Side-chain replacements in a minibinder against PriB

The target is the replication restart protein PriB from Shewanella baltica.

Target sequence: MTTNNLVLSGTITRSRRFKSPAGIAHSVIMLEHKSQRYEADMLRNVYVQIQVILSGPRFESVAEDLKAGVEVQVQGFMTLQQGRNGQNRLVIHAENVELKT

Starting binder: QINPFLGFFEIEGDGDVFDIGEIVDDLLTLRQSFGPDSVTAEELRRAFEEAAEEIARRVAPRYREELEEEVEEEREELEERIEEIIEEARRRQ

The predicted pose of the binder on its target:
Amino acid sequence: MTTNNLVLSGTITRSRRFKSPAGIAHSVIMLEHKSQRYEADMLRNVYVQIQVILSGPRFESVAEDLKAGVEVQVQGFMTLQQGRNGQNRLVIHAENVELKT
Amino acid sequence: QINPFLGFFEIEGDGDVFDIGEIVDDLLTLRQSFGPDSVTAEELRRAFEEAAEEIARRVAPRYREELEEEVEEEREELEERIEEIIEEARRRQ
């Protein structure tokens, strides 16, 4: 048994919904996380920009609320995908999302 | 943001101006995640052109030439990556 589970909160910086008559509904967001952490007794600025995919009927009721500027926490698993110019990037596949009002 | 497009993809953006490159990135992420059988090349091309047309209707006339250049560059990126993702999907089989 192996584990691939990540929880991250941040602000949505862009959001797009894709839906076809024959297909599954998808929301693709960019999540921006900023924080500070202590590491080796040094204060470090932490910055993450990561794409999150929210797919399937479980997210249909929340999809309308996943807009730029909204703060969310996502839980899901990661995959590595190829981006532009052969650069790899991580993508979070959401299993849960929580709006932070 | 309601648009009477065909039903292959419905694209909604937040904010005032969409970045064409971001649209392509989002579309290719879906194709990579679900494979070429679920997110077909034809669906991606159609979604891209519909988004480009929607942005063209919203952009100020003084930016139309710049937009056309960006759309062509991004169309080329989309086409190049569509085939690469088919190869990647085959390797995962």
């Amino acid at each position: 048994m192996t584990t691939n589970n990540l929880v991250l909160s941040g602000t949505i910086t862009r959001s797009r919904r894709f839906k076809s008559p024959a297909g599954i509904a998808h929301s693709v967001i960019m999540l921006e996380h900023k924080s500070q952490r202590y590491e080796a007794d040094m204060l470090r600025n932490v910055y993450v920009q990561i794409q999150v995919i929210l797919s399937g009927p479980r997210f249909e009721s929340v999809a309308e609320d996943l807009k730029a500027g909204v703060e969310v926490q996502v839980q899901g698993f990661m995959t590595l995908q190829q981006g532009r110019n052969g650069q790899n990037r991580l993508v979070i596949h959401a299993e849960n999302v929580e709006l932070k009002t | 943001q309601i648009n009477p497009f065909l039903g292959f993809f419905e694209i909604e953006g937040d904010g005032d101006v969409f970045d064409i490159g971001e649209i392509v990135d989002d579309l290719l992420t879906l194709r990579q995640s679900f494979g070429p059988d679920s997110v077909t090349a034809e669906e991606l091309r159609r979604a891209f052109e519909e988004a480009a047309e929607e942005i063209a209707r919203r952009v100020a006339p003084r930016y139309r030439e710049e937009l056309e250049e960006e759309v062509e560059e991004e169309r080329e990126e989309l086409e190049e990556r569509i085939e690469e993702i088919i190869e990647e999907a085959r390797r995962r089989q």

All structures and outcomes here are computed predictions, and none has been tested by experiment.

The first mutant puts T29Y/E88S on the binder, and predicted binding is down against the starting design. Binder T29, in helix 1, hydrogen bonds to target Q51 and R89 and rests against I53 and V91, while binder E88, in helix 3, has no lasting contact. The mutant cannot be placed reliably on the target. A tyrosine ring is probably too bulky for the threonine's site, though the two replacements are not tested separately. The starting sequence remains the working design.

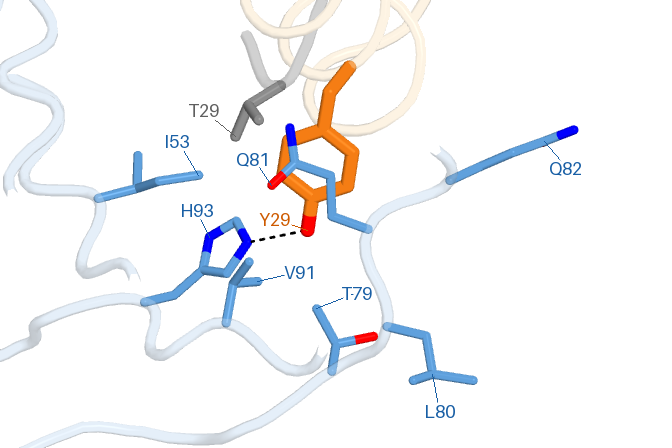
Binder T29Y, with the old side chain in gray, the new one in orange and target residues, including I53, Q81 and V91, in blue. Each close-up shows one of several predicted models, with close polar atoms joined by dashes; the description keeps to bonds found in a majority of the models.

Under D19M/E22Q, the modelled interface becomes weaker. Binder D19 is a loop residue with no regular partner on the target, but E22, in helix 1, forms a salt bridge with target R14. Glutamine keeps the shape of glutamate without its charge, so losing that bridge is a plausible cause, although no trustworthy complex emerges to show it.

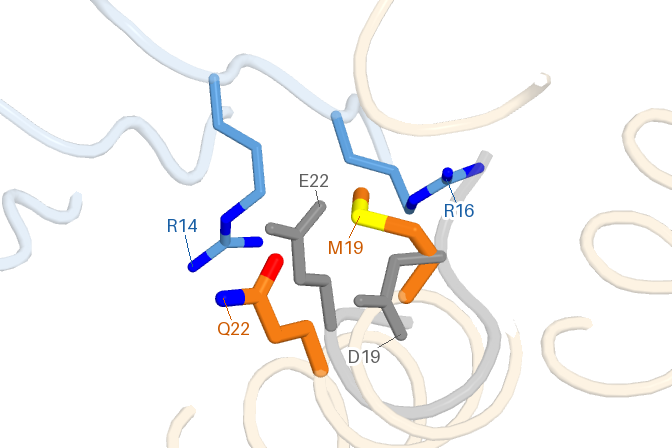
Binder E22Q and D19M, with target R14 and R16.

The predicted affinity of G21Q/L30K trails that of the working design. Both positions are in helix 1, where the G21 backbone hydrogen bonds to target R84 and L30 nestles among target F18, H26 and V28. The mutant's position on the target is uncertain. Burying a charged lysine in that largely nonpolar patch would be costly, which may explain the drop.

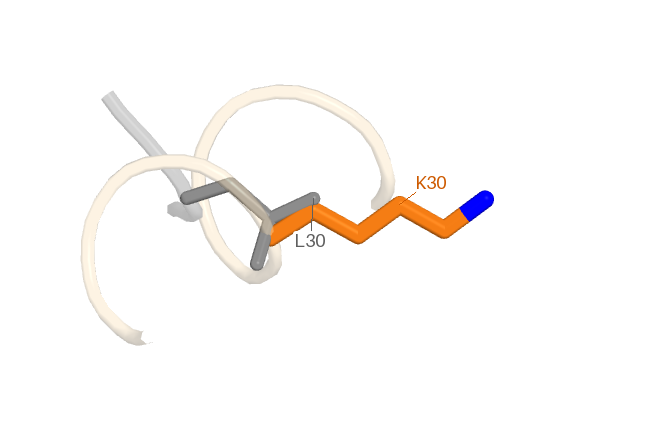
Binder L30K, with the old binder overlaid on the new pose and no target residue near enough to draw.

Under E10V/L30S, computed affinity for the target goes down. Binder E10, in a loop, only grazes target R17, F18 and K19, so suspicion falls again on binder L30. Serine is small and polar, and would leave the leucine's patch poorly covered. This is an inference, as the mutant has no well-defined binding mode.

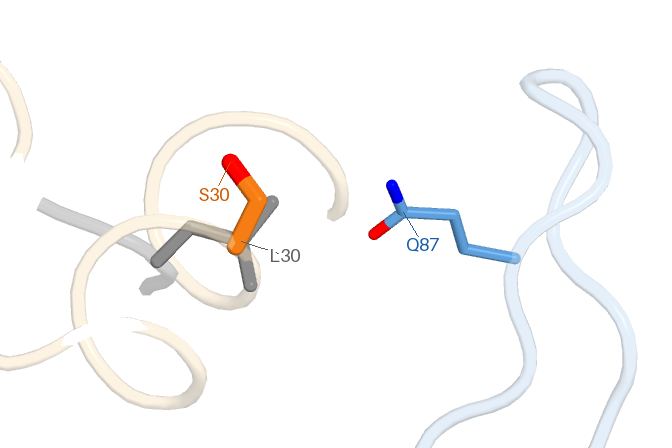
Binder L30S and target Q87, with the old binder overlaid on the new pose.

With D14I on the binder, predicted binding is down against the working design. D14 lies in a loop against target K67, and with isoleucine there the binder no longer docks convincingly. An acidic side chain may suit the neighbouring lysine better than a hydrophobic one, or aspartate may help the loop turn. The working design is still the starting sequence.

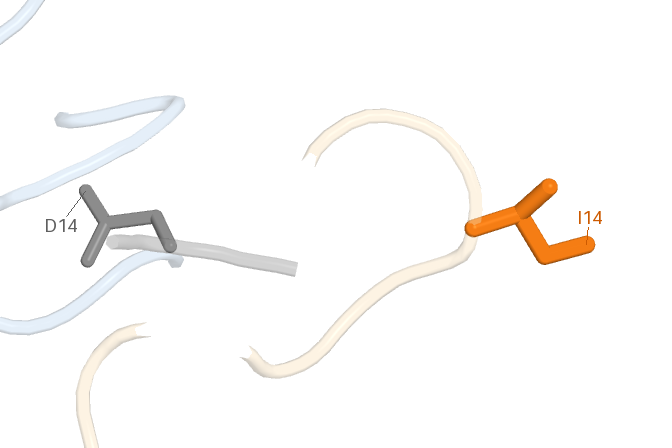
Binder D14I, with the old binder superimposed on the new pose and no target residue within drawing range.

Under A51E, the interface is predicted to become stronger. Binder A51, in helix 2, has no consistent contact, whereas the longer glutamate just reaches target R16. The binder also shifts, and its E43 comes to lie against target S20. Attraction between the new carboxylate and the arginine is a reasonable explanation, although the direct contact is light. A51E enters the working design.

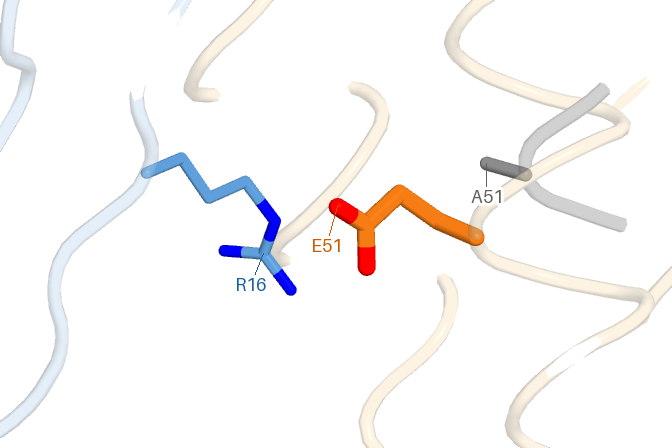
Binder A51E, with target R16.

The computed affinity of V39I/E74W falls far short of the working design's. Binder V39, in a loop, leans on target F18, and binder E74, in helix 3, forms a salt bridge with target R84. The mutant yields no dependable complex. Tryptophan cannot supply that charge pair, and isoleucine may crowd the target's F18; either could contribute.

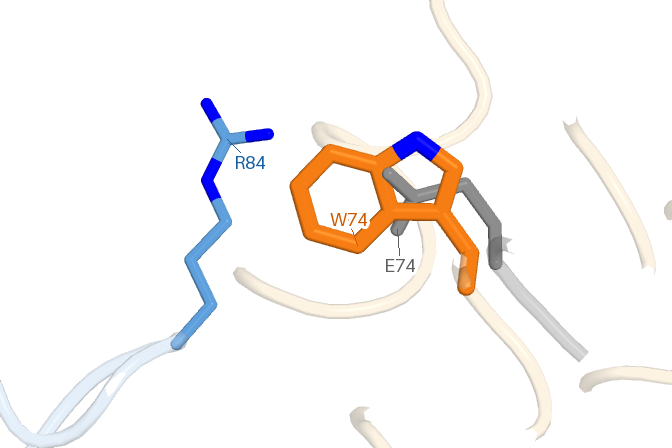
Binder E74W, with target R84.

Under R31M/S38R, predicted affinity goes up. Binder position 31, in helix 1, has no stable target contact before or after, and loop position 38 gives up its faint touch on target S20 and P21. Elsewhere, binder D25 gains packing against target R84. Contacts at the replaced positions do not explain the improvement. Both replacements join A51E in the working design.

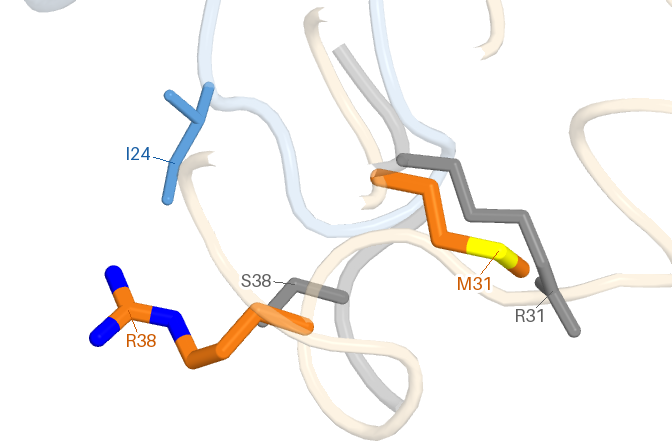
Binder S38R and R31M, with target I24.

With D26E/S33Q on the binder, modelled binding is sharply down against the working design. Binder D26, in helix 1, forms salt bridges with target R14 and R16, hydrogen bonds to Q51 and touches V28. Further along the helix, S33 hydrogen bonds to target Q81. Both replacements lengthen a polar side chain without changing its charge, yet the mutant finds no reliable placement. This suggests that reach matters at one or both sites.

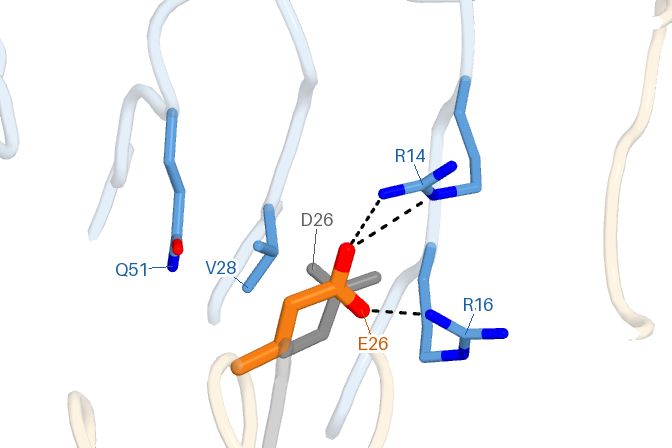
Binder D26E, with target R14, R16, V28 and Q51.

Under M31L/E51Q, the computed interface becomes weaker. Binder position 31 still makes no lasting contact. In the working design, E51 by now forms a salt bridge with target R16, which the neutral glutamine merely brushes. Binder I23 and D26 also lose their packing against that arginine, although D25 and D26 pick up other contacts. Taken with A51E, this points to the value of a negative charge at position 51.

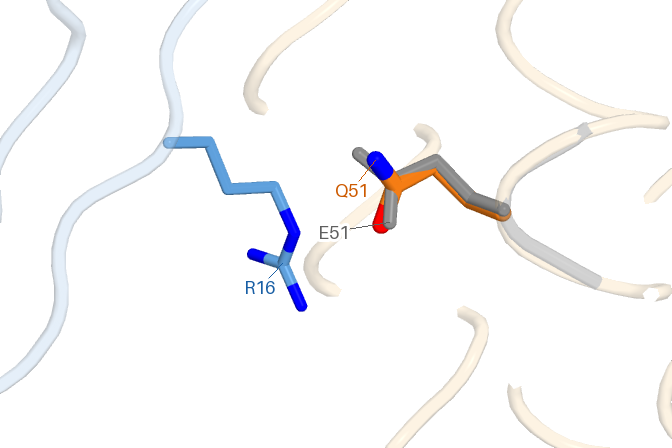
Binder E51Q, with target R16.

The affinity predicted for Q32Y/S33G trails that of the working design by a wide margin. In helix 1, Q32 lies against target Q81 and hydrogen bonds to the backbone of target Q82; tyrosine instead directs both its packing and its hydrogen bond to Q82. Glycine at binder position 33 loses the serine's hydrogen bond to target Q81 and may also loosen the helix. New contacts appear elsewhere, but binder A47 leaves target F18 and binder R81 loses its bond to the target backbone. The original polar pair seems the better fit for this strand.

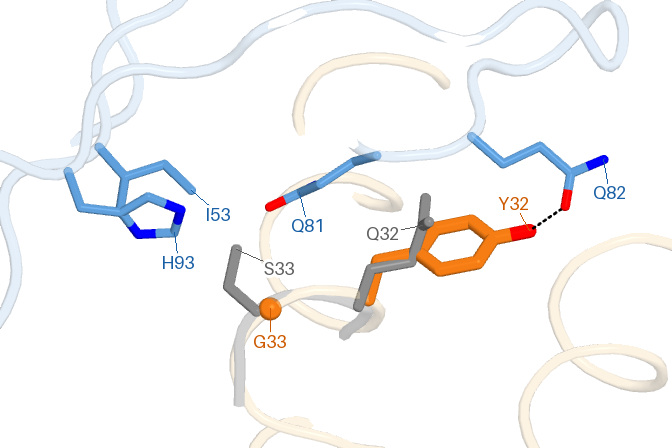
Binder Q32Y and S33G, with target I53, Q81, Q82 and H93.

Under L30A/R81E, expected affinity goes down. Alanine at binder position 30 still touches target F18 but no longer reaches H26 or V28. In helix 3, R81E trades packing and a backbone hydrogen bond at target Q82 for contact with target R84. Either loss could matter, but the result agrees with the lysine and serine mutants in suggesting that position 30 needs a sizeable nonpolar side chain.

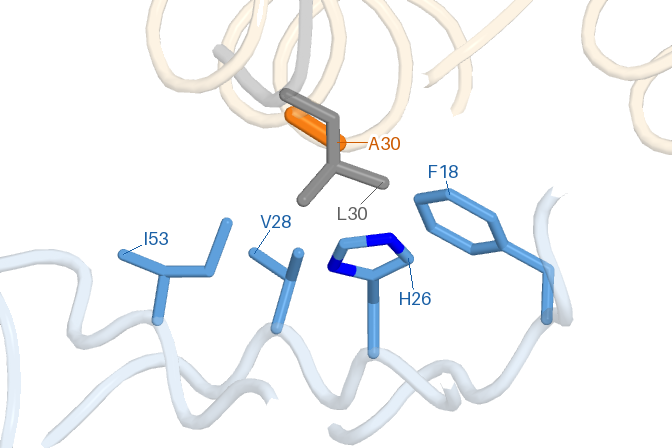
Binder L30A, with target F18, H26, V28 and I53.

With E43S/E77N on the binder, predicted binding is up against the working design. In helix 2, serine keeps the contact of E43 with target P21 but drops its packing and hydrogen bond with target S20. Binder position 77, in helix 3, skims target R84 before and after. Binder L44 now meets target F18, and binder D25 gains a hydrogen bond to the backbone of target R84 and packing against R89, while binder D26 loses packing against target R16. The benefit may come indirectly from this resettling. Both replacements are carried forward.

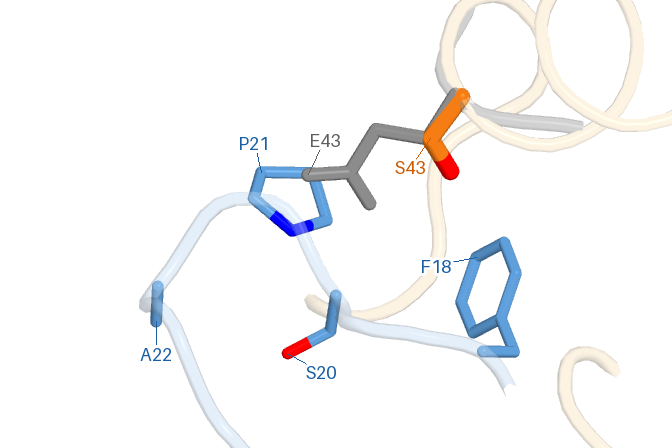
Binder E43S, with target F18, S20, P21 and A22.

Under G21L/L44F, the modelled interface becomes weaker. Leucine at position 21 of helix 1 presses against target R84, but binder D25 loses its packing with target R84 and R89 and its salt bridge to R89. In helix 2, phenylalanine fails to keep the contact between L44 and target F18. Binder F5, L6 and F8 gain contacts along target residues 17 to 19, apparently without making up the difference. Neither replacement is kept.

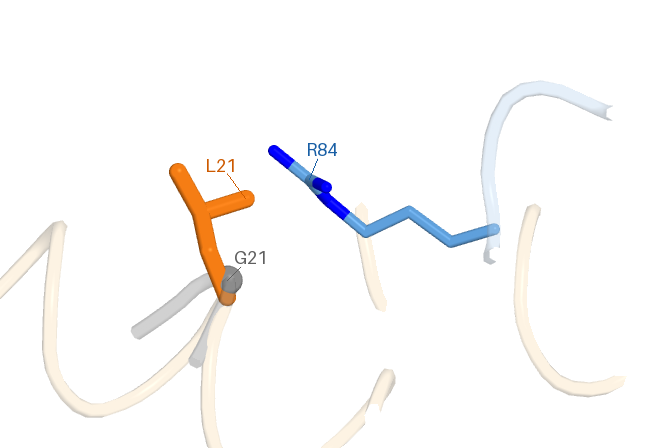
Binder G21L, with target R84.

The best design overall carries R31M/S38R/E43S/A51E/E77N. It is predicted to bind far better than the start, with moderate confidence in the modelled interface.

Final binder: QINPFLGFFEIEGDGDVFDIGEIVDDLLTLMQSFGPDRVTAESLRRAFEEEAEEIARRVAPRYREELEEEVEEERENLEERIEEIIEEARRRQ

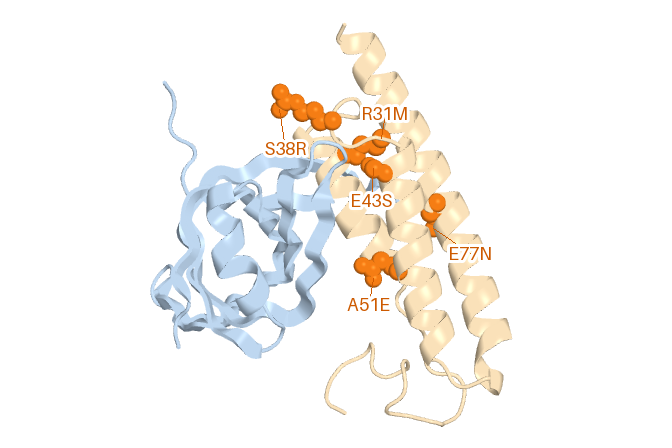
The whole final complex, with the target in pale blue, the binder in pale orange and side chains that differ from the start as orange spheres.

The predictions favor a binder whose helix 1 carries most of the interface, with acidic side chains facing the target's arginines. Binder E22, D26 and E51 pair with target R14 or R16, and binder D25 and E74 with target R84, D25 also reaching R89. They also favor aliphatic cover for target F18, supplied by binder L27, L30, V39, L44 and A47, with L30 extending to target H26 and V28 and binder F34 lying on target H26 and I53. Modest polar side chains, binder T29, Q32 and S33, provide hydrogen bonds to target Q51, Q82 and Q81 respectively.

Most replacements come in pairs, so advice on single positions is tentative. The predictions disfavor removing the charge at binder positions 14, 22, 51 or 74, making position 30 small or polar, lengthening D26 or S33, placing glycine at 33, and adding bulk at 21, 29, 32, 39 or 44.